Mutating a minibinder against an SGNH hydrolase-type esterase domain-containing protein

The target, an SGNH hydrolase-type esterase domain-containing protein: MRKILLPVILATFVLFTLPWNHTLTAASQKSEEKLYLWANDMIRQPNDPPYLSLHYRLRELYFSVDPHETHPVVFLGDSITDEGDWSALFPNSPVENRGIGGDTTLGVLNRLDEVIALKPSQIFLMIGTNDLCFGRSLPDIVTNYRRILTRFQTELPQTQVYIQSVLPFNDTIFPSRLLRTNDNIRKLNKDIKQLARQYDYPYINLVPAFSGPDGRLPARYTSDGLHLSDAGYRVWRGQIKGLVKVEK

The starting minibinder: SMEEARKKMDEIIKEHFKNGKKITPKDFIELLREFMKILNKSGLTKKEKRELLFEFMMKLMEENEQQ

Co-folded model of the target and the binder:
């Protein structure tokens, strides 16, 4: 639990500080950490699911008030989606980043109303690595996935939905936790591929592009063994660029 | 402007704490939503909005500790 909370806290901390302030003092960083701990303590309830963090709530608030593109290309998922600079990767496309650090299939399901309200032209979904990290079984993940895809099929019949494989990680750098192993990611991706076929949604298998000879995420594509480097995002762009809608 | 947004920030904080009571979790979320709506209408950049939101949260924490 402590190791999972630290990455989420750090990601939130980075979101508020780094894009415009490279010269933070130790005192400034301590004040920001105190703020996040205070704010998190203010909003957390004892039975809150693991995805329902301060960062999750702040991202939801941001989505509710920030202007967005018309009929956007939506990137939906967790921290791996959240940390992507999709507007820079696809500058001629009306992209919206709907990744949330630490998110799970259940957390995506919980916020689908906001995604549906965007009336997207396209959705690129990648989710499930954190479900495994928090110990959710493959059948339970599949159940949540089915609920998500049923909502898309019934409420977004005009939207092109792409189901993306969950990426491998480098377990020599980033430790496995509970059910998050590359073996379980492979098993999950088999189930996700089958679900995509059942709903007649295209499945994008990213795993070959993100696997070294040992089946691990190569070190050049990651900063910490799980999250992608700039080079990793360029590989991802290369895999999907032919599918992403371009504004006329 | 940043200055106009800060004035509205201070007004929100003053109004909420005039009773001398600590904020509740519901208050916290609603205050954040109220200020984010102001930022949305402000014409500020995303970077500027993030900076002001952080500043708003810092002032909320600091004022709440004085209650």
């Amino acid at each position: 639990m402590r190791k999972i909370l630290l990455p989420v806290i750090l990601a939130t901390f980075v979101l508020f500080t780094l894009p415009w302030n490279h010269t933070l003092t130790a005192a400034s960083q301590k004040s920001e950490e105190k703020l996040y701990l205070w704010a998190n303590d203010m909003i957390r309830q004892p039975n809150d699911p693991p995805y329902l963090s301060l960062h999750y709530r702040l991202r939801e608030l941001y989505f509710s008030v920030d202007p967005h593109e018309t009929h956007p290309v939506v990137f939906l998922g967790d921290s791996i989606t959240d940390e992507g600079d999709w507007s820079a990767l696809f500058p001629n496309s009306p992209v919206e980043n709907r990744g949330i650090g630490g998110d799970t299939t259940l957390g995506v399901l919980n916020r689908l109303d906001e995604v549906i309200a965007l009336k997207p032209s396209q959705i690129f979904l990648m989710i499930g690595t954190n479900d495994l990290c928090f110990g959710r079984s493959l059948p339970d993940i599949v159940t949540n996935y089915r609920r998500i895809l049923t909502r898309f099929q019934t409420e977004l019949p005009q939207t092109q939905v792409y189901i993306q494989s969950v990426l491998p990680f480098n377990d020599t750098i980033f430790p496995s936790r509970l059910l998050r192993t590359n073996d379980n990611i492979r098993k999950l991706n088999k189930d996700i591929k089958q679900l995509a076929r059942q709903y007649d949604y295209p499945y994008i298998n990213l795993v070959p592009a993100f696997s070294g000879p040992d089946g691990r995420l190569p070190a050049r594509y990651t900063s910490d063994g799980l999250h992608l480097s700039d080079a990793g995002y360029r590989v991802w762009r290369g895999q999907i660029k032919g599918l992403v809608k371009v504004e006329k | 402007s940043m200055e106009e947004a800060r004035k509205k920030m201070d007004e929100i904080i003053k109004e909420h704490f005039k009773n001398g009571k600590k904020i509740t979790p519901k208050d916290f979320i609603e205050l954040l939503r109220e200020f984010m709506k102001i930022l949305n209408k402000s014409g500020l950049t995303k970077k500027e909005k993030r900076e002001l939101l952080f500043e708003f949260m810092m002032k909320l924490m600091e004022e709440n500790e004085q209650q």

All structures and changes in binding described here come from computation, not from experiment.

1. Q: With the starting design as the parent, what do the binder mutations Lys47Tyr and Met57Asn, both in helix 3, do? A: The calculation strongly disfavors them. In the parent, Lys47 has no lasting contact with the target, while Met57 rests against target Leu35. The variant cannot be placed reliably, so its contacts are unknown. A polar amide may be a poor partner for leucine, but neither mutation is tested alone.

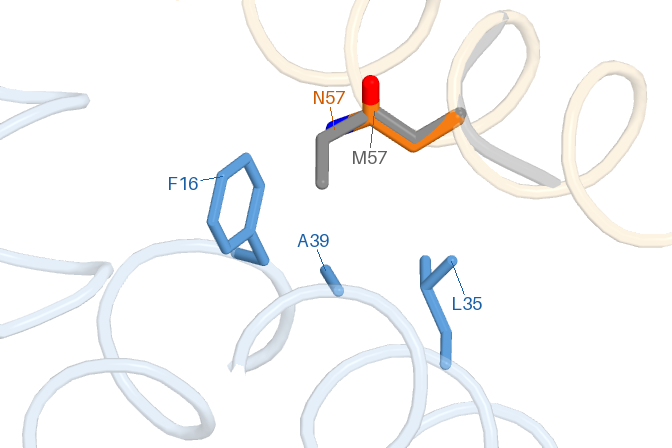
Met57Asn is overlaid on the parent's pose, with the old side chain gray, the new one orange, and target Phe16, Leu35 and Ala39 blue. These views use one predicted model apiece and draw its polar contacts as dashes; a bond that most other predictions lack is treated as absent in the text.

2. Q: How does Glu65Phe, near the end of binder helix 3, compare with the parent? A: It is far inferior by the score. Glu65 forms a salt bridge with target Lys34, which phenylalanine cannot make. With no dependable model of the new complex, it is unclear whether the lost charge or the added aromatic ring is responsible.

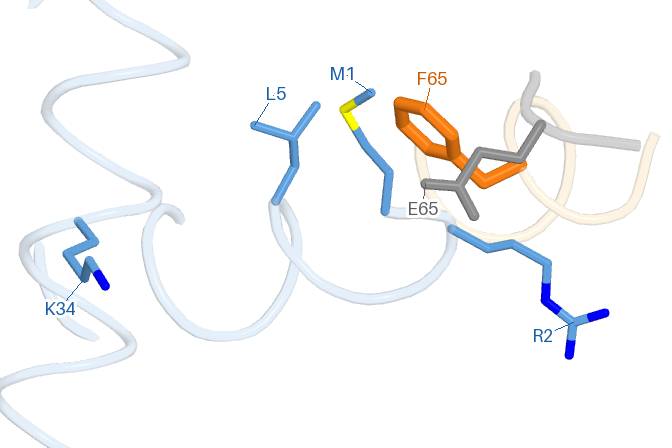
Glu65Phe is shown with target Met1, Arg2, Leu5 and Lys34.

3. Q: What follows from Ile23Glu in a binder loop, together with Leu60Tyr in helix 3? A: This pair is heavily disfavored by the calculation. Ile23 lies against target Trp38 and Met42, and Leu60 only grazes that tryptophan. The variant's position is uncertain. A carboxylate beside these nonpolar side chains could be costly, although the larger tyrosine may share the blame.

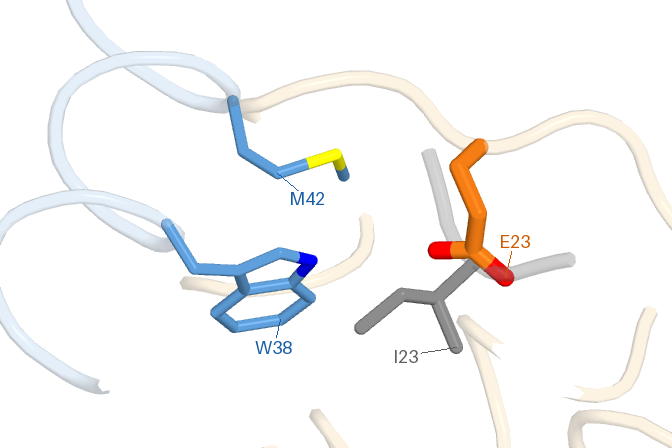
Ile23Glu appears with target Trp38 and Met42.

4. Q: How does the binder fare with Asn40Leu in helix 2 and Arg50Tyr, Phe54Lys and Met61Val in helix 3? A: By the score, it is greatly inferior. In the parent, Asn40 hydrogen-bonds to the backbone of target Val65, and Arg50 brushes target Leu15. Phe54 meets target Phe16, Glu32 and Leu35, while Met61 covers target Lys34, Leu35 and Trp38. No trustworthy arrangement emerges for the variant, so the loss cannot be traced to any particular contact.

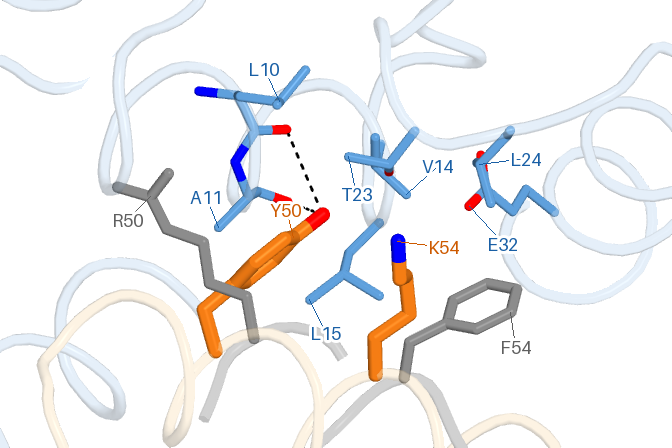
Phe54Lys and Arg50Tyr are drawn with target residues including Val14, Leu15 and Glu32.

5. Q: What is the effect of Arg50Gln alone, in binder helix 3? A: The score is essentially unchanged. Arginine only skims target Leu15, whereas glutamine lies against target Tyr62 and hydrogen-bonds to it. The contacts do not explain why this brings no predicted gain, and the starting design remains the parent.

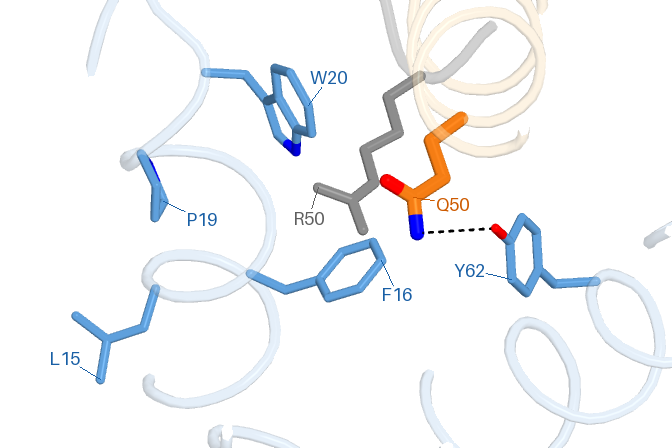
Arg50Gln is shown with target Leu15, Phe16, Pro19, Trp20 and Tyr62.

6. Q: What happens with Thr24Val in the binder's loop, Arg33Gln and Lys37His in helix 2, and Glu51Asp in helix 3? A: The calculation disfavors the set by a wide margin. Arg33 and Lys37 lean on target Leu61 and Val65, respectively. Thr24 hardly reaches target Met42, and Glu51 has no stable partner on the target. The long aliphatic stems of arginine and lysine may supply packing that their replacements lack, but the new complex is too uncertain to confirm this.

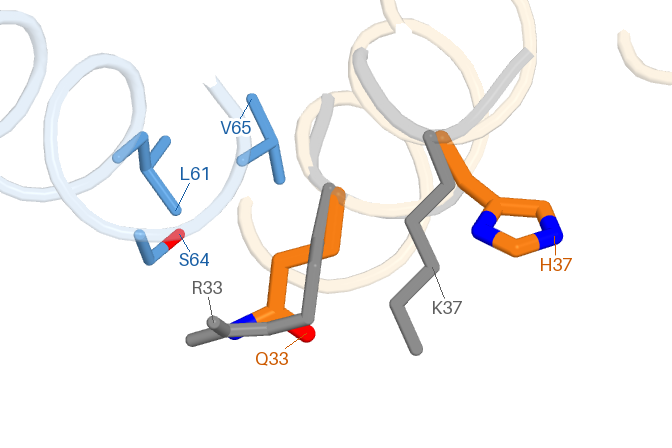
Arg33Gln and Lys37His are overlaid on the parent's pose with target Leu61, Ser64 and Val65.

7. Q: Leu53Phe and Phe54Leu exchange neighboring side chains in binder helix 3; what is the result? A: The exchange is favored by the calculation and becomes the parent. Leu53 has no persistent target contact, but Phe53 reaches target Leu15, Phe16 and Leu58. Position 54 gives up target Phe16, Glu32 and Leu35 for target Phe13. Elsewhere, binder Met36, Lys46 and Lys49 pick up target Tyr62, Leu18 and Phe16, respectively. Broader nonpolar packing plausibly explains the gain, which belongs to the pair.

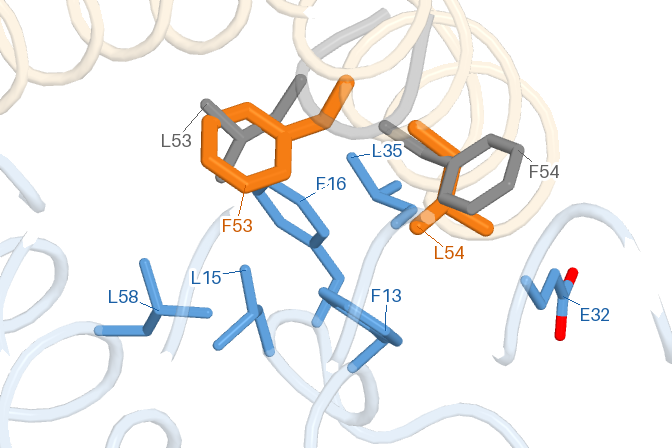
Phe54Leu and Leu53Phe appear with target Phe13, Leu15, Phe16, Glu32, Leu35 and Leu58.

8. Q: Where do Met36Phe in helix 2 and Lys46Arg, Arg50Glu and Phe53Ile in helix 3 leave the binder? A: It is superior by the score, and all four mutations carry forward. Phe36 keeps methionine's contacts with target Leu61 and Tyr62, though not Val65. Position 46 leaves target Leu18, and the arginine forms a salt bridge with target Asp82 and a hydrogen bond to its backbone, despite the nearby positive charge of target Arg59. Glu50 loses arginine's faint contacts with target Phe13, Phe16 and Leu18, and Ile53 loses the packing of Phe53. Binder Leu32 gains target Leu58, and binder Asn40 touches and hydrogen-bonds to target Tyr62, while binder Ile23, Lys49 and Leu54 release target Trp38, Phe16 and Phe13, respectively. The new polar anchor may outweigh the lost packing, but this round cannot separate the mutations.

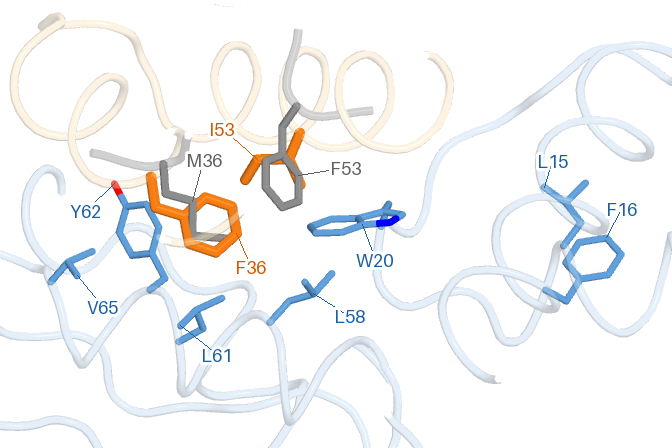
Met36Phe and Phe53Ile are drawn with target residues including Phe16, Leu58, Leu61 and Tyr62.

9. Q: What does Arg46Val do in binder helix 3? A: The calculation disfavors it. Valine makes no sustained target contact, so the salt bridge and backbone hydrogen bond to target Asp82 disappear. Target Tyr62 also loses its hydrogen bond from binder Lys49 and its packing with binder Asn40, although binder Ile23 regains target Trp38. Reaching the aspartate appears to be worth more than relieving any repulsion from target Arg59.

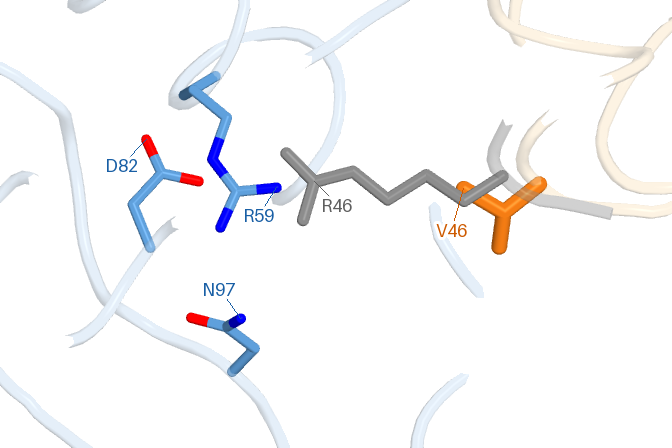
Arg46Val is shown with target Arg59, Asp82 and Asn97.

10. Q: How does Leu54Lys, also in binder helix 3, compare? A: It scores about level with the parent and is not kept. Leucine sits against target Trp20 and Leu35, whereas lysine lies along target Glu32 and forms a salt bridge with it. The ion pair seems to offset the lost nonpolar contact, suggesting that this position accepts either chemistry.

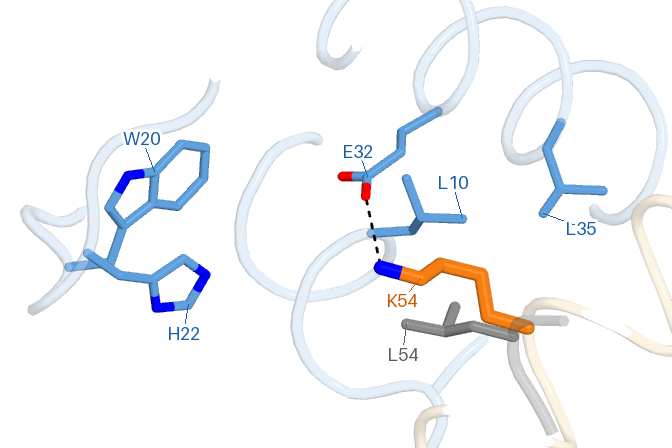
Leu54Lys appears with target Leu10, Trp20, His22, Glu32 and Leu35.

11. Q: What comes of placing a small polar side chain in binder helix 3 with Arg46Ser? A: The variant is inferior by the score. Like valine, serine finds no regular partner on the target, and the bonds to target Asp82 vanish along with the hydrogen bond from binder Lys49 to target Tyr62. Polarity alone apparently cannot replace arginine's length and positive charge.

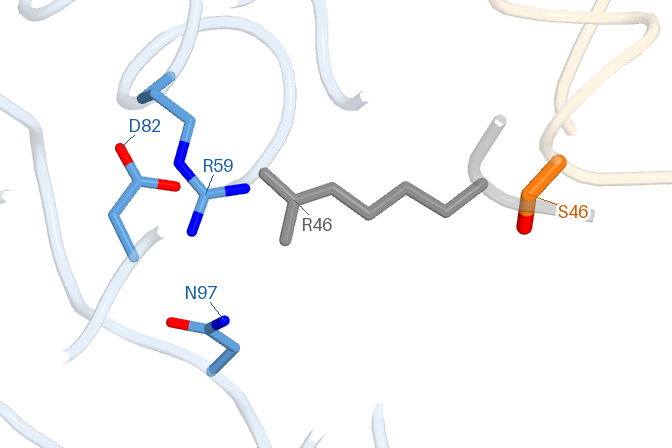
Arg46Ser is drawn with target Arg59, Asp82 and Asn97.

12. Q: Phe28Tyr adds a hydroxyl to a ring in binder helix 2; how does it fare? A: Tyrosine is disfavored by the calculation. Either ring nestles against target Trp38, Ala39, Met42 and Ile43. Elsewhere, binder Arg33 loses its hydrogen bond to target Ser64, and binder Leu60 slips off target Trp38. The hydroxyl may be poorly satisfied in this nonpolar patch, or it may nudge the binder out of position.

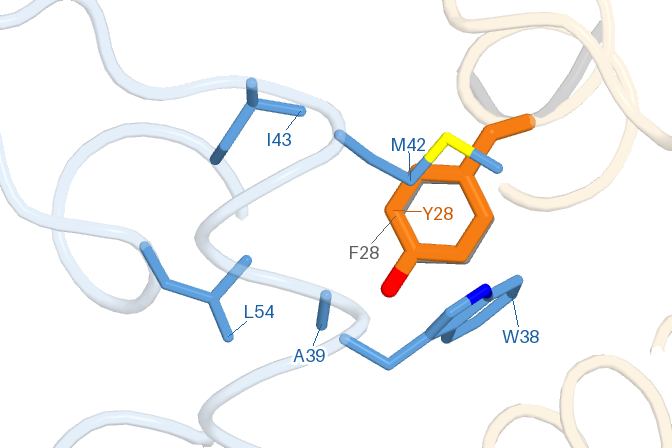
Phe28Tyr is shown with target Trp38, Ala39, Met42, Ile43 and Leu54.

13. Q: What is the outcome of Pro25Arg in binder helix 2 with Arg46Leu, Met58Leu and Asn64Met in helix 3? A: The score marks this variant as far inferior. In the parent, Pro25 touches target Met42, Met58 meets target Ser31 and Leu35, and Asn64 rests on target Trp38. The variant has no reliable placement. Leucine cannot reproduce arginine's bonds to target Asp82, which probably contributes given rounds 9 and 11, but the other mutations may matter too.

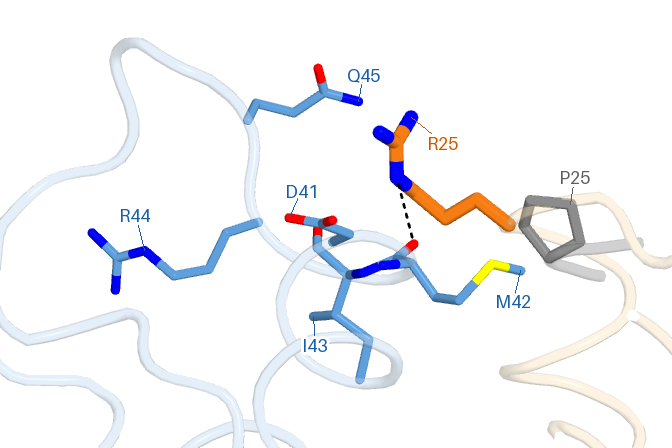
Pro25Arg appears with target Asp41, Met42, Ile43, Arg44 and Gln45.

14. Q: How does the binder respond to Asn40Val in helix 2? A: The calculation favors valine, and this variant becomes the parent. Asparagine hydrogen-bonds to target Tyr62 and the backbone of target Val65, while touching target Tyr62 and Pro67. Valine gives up those bonds and fits against target Tyr62, Val65, Asp66 and Pro67. Interface hydrogen bonds must repay the cost of shedding water, so a compact nonpolar group may suit this largely hydrophobic spot better.

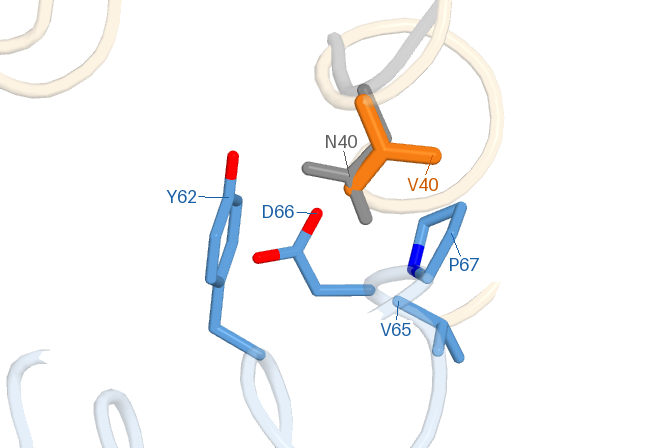
Asn40Val is drawn with target Tyr62, Val65, Asp66 and Pro67.

15. Q: What do Arg33Asp in binder helix 2 and Arg46Lys, Met58Gln and Glu65Leu in helix 3 produce? A: Together they are sharply disfavored by the calculation. The original residues all engage the target: Arg33 at target Leu61 and Ser64, Arg46 at target Asp82, Met58 at target Ser31 and Leu35, and Glu65 at target Lys34. The new contacts cannot be modelled with confidence, and this round does not show whether lysine alone could stand in for Arg46.

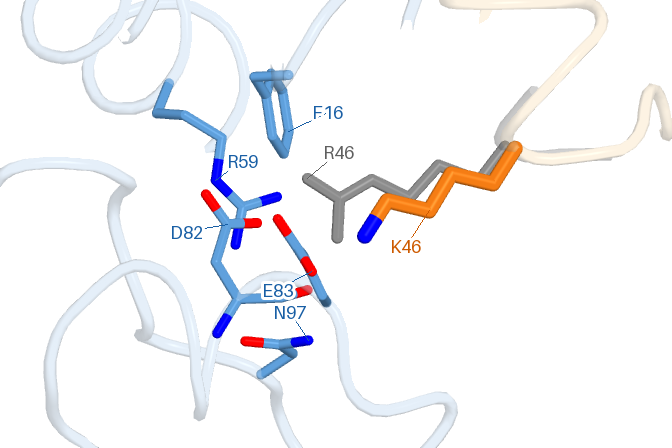
Arg46Lys is overlaid on the parent's pose with target Phe16, Arg59, Asp82, Glu83 and Asn97.

16. Q: How do Lys26Ser, Arg33Lys and Ile38Val in binder helix 2, plus Met61Lys in helix 3, compare with the parent? A: The calculation finds little difference, so the parent stays. Positions 26 and 38 have no settled target contact before or after. Lys33 keeps target Leu61 and trades the hydrogen bond to target Ser64 for contact with target Val65. Lys61 covers target Lys34, Leu35 and Trp38 as methionine does, presumably through its aliphatic stem. Binder Glu50 gains target Trp20, and binder Leu54 gains target Glu32 and Tyr36. Meanwhile, binder Asn64 leaves target Trp38 and binder Glu65 loses its salt bridge to target Lys34, so gains and losses may cancel.

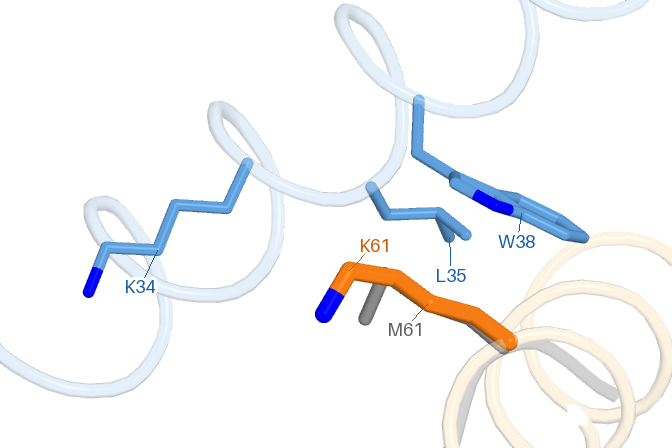
Met61Lys is shown with target Lys34, Leu35 and Trp38.

The best design comes from round 14, carries Met36Phe, Asn40Val, Lys46Arg, Arg50Glu, Leu53Ile and Phe54Leu relative to the start, and is far superior to it by the score: SMEEARKKMDEIIKEHFKNGKKITPKDFIELLREFFKILVKSGLTRKEKEELILEFMMKLMEENEQQ

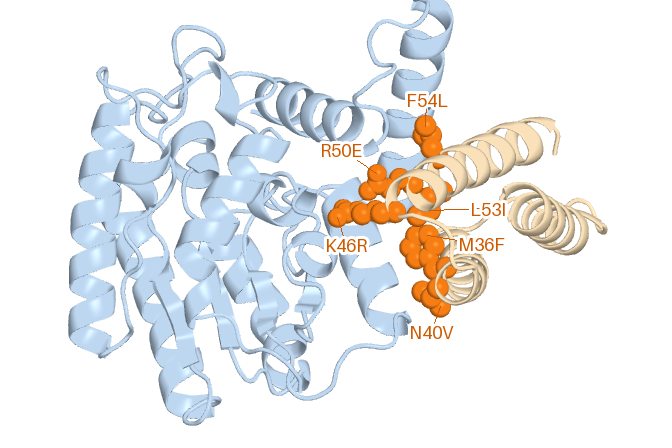
The whole final complex shows the target in pale blue and the binder in pale orange, with side chains that differ from the start as orange spheres.

Against this target, the predictions favor broad nonpolar coverage with a charged anchor. In the confidently modelled final complex, binder Ile23, Pro25 and Phe28 cover the patch around target Trp38 and Met42, with phenylalanine preferred to tyrosine at position 28. Binder Leu32, Phe36 and Val40 follow the target surface from Leu58 to Pro67, flanked by the long side chains of binder Arg33 and Lys37, and valine is preferred to asparagine at position 40. Binder Met57, Met58, Leu60 and Met61 supply packing around target Leu35 and Trp38. The anchor is binder Arg46, whose long, positive side chain reaches target Asp82.

Binder position 54 tolerates lysine, as does position 61 in the one combination tried. The predictions argue against short, uncharged residues at binder position 46, a ring hydroxyl at 28 and phenylalanine at 65. More tentatively, since these mutations come only in groups, they also discourage charged or polar replacements for binder Ile23, Pro25 and Met57.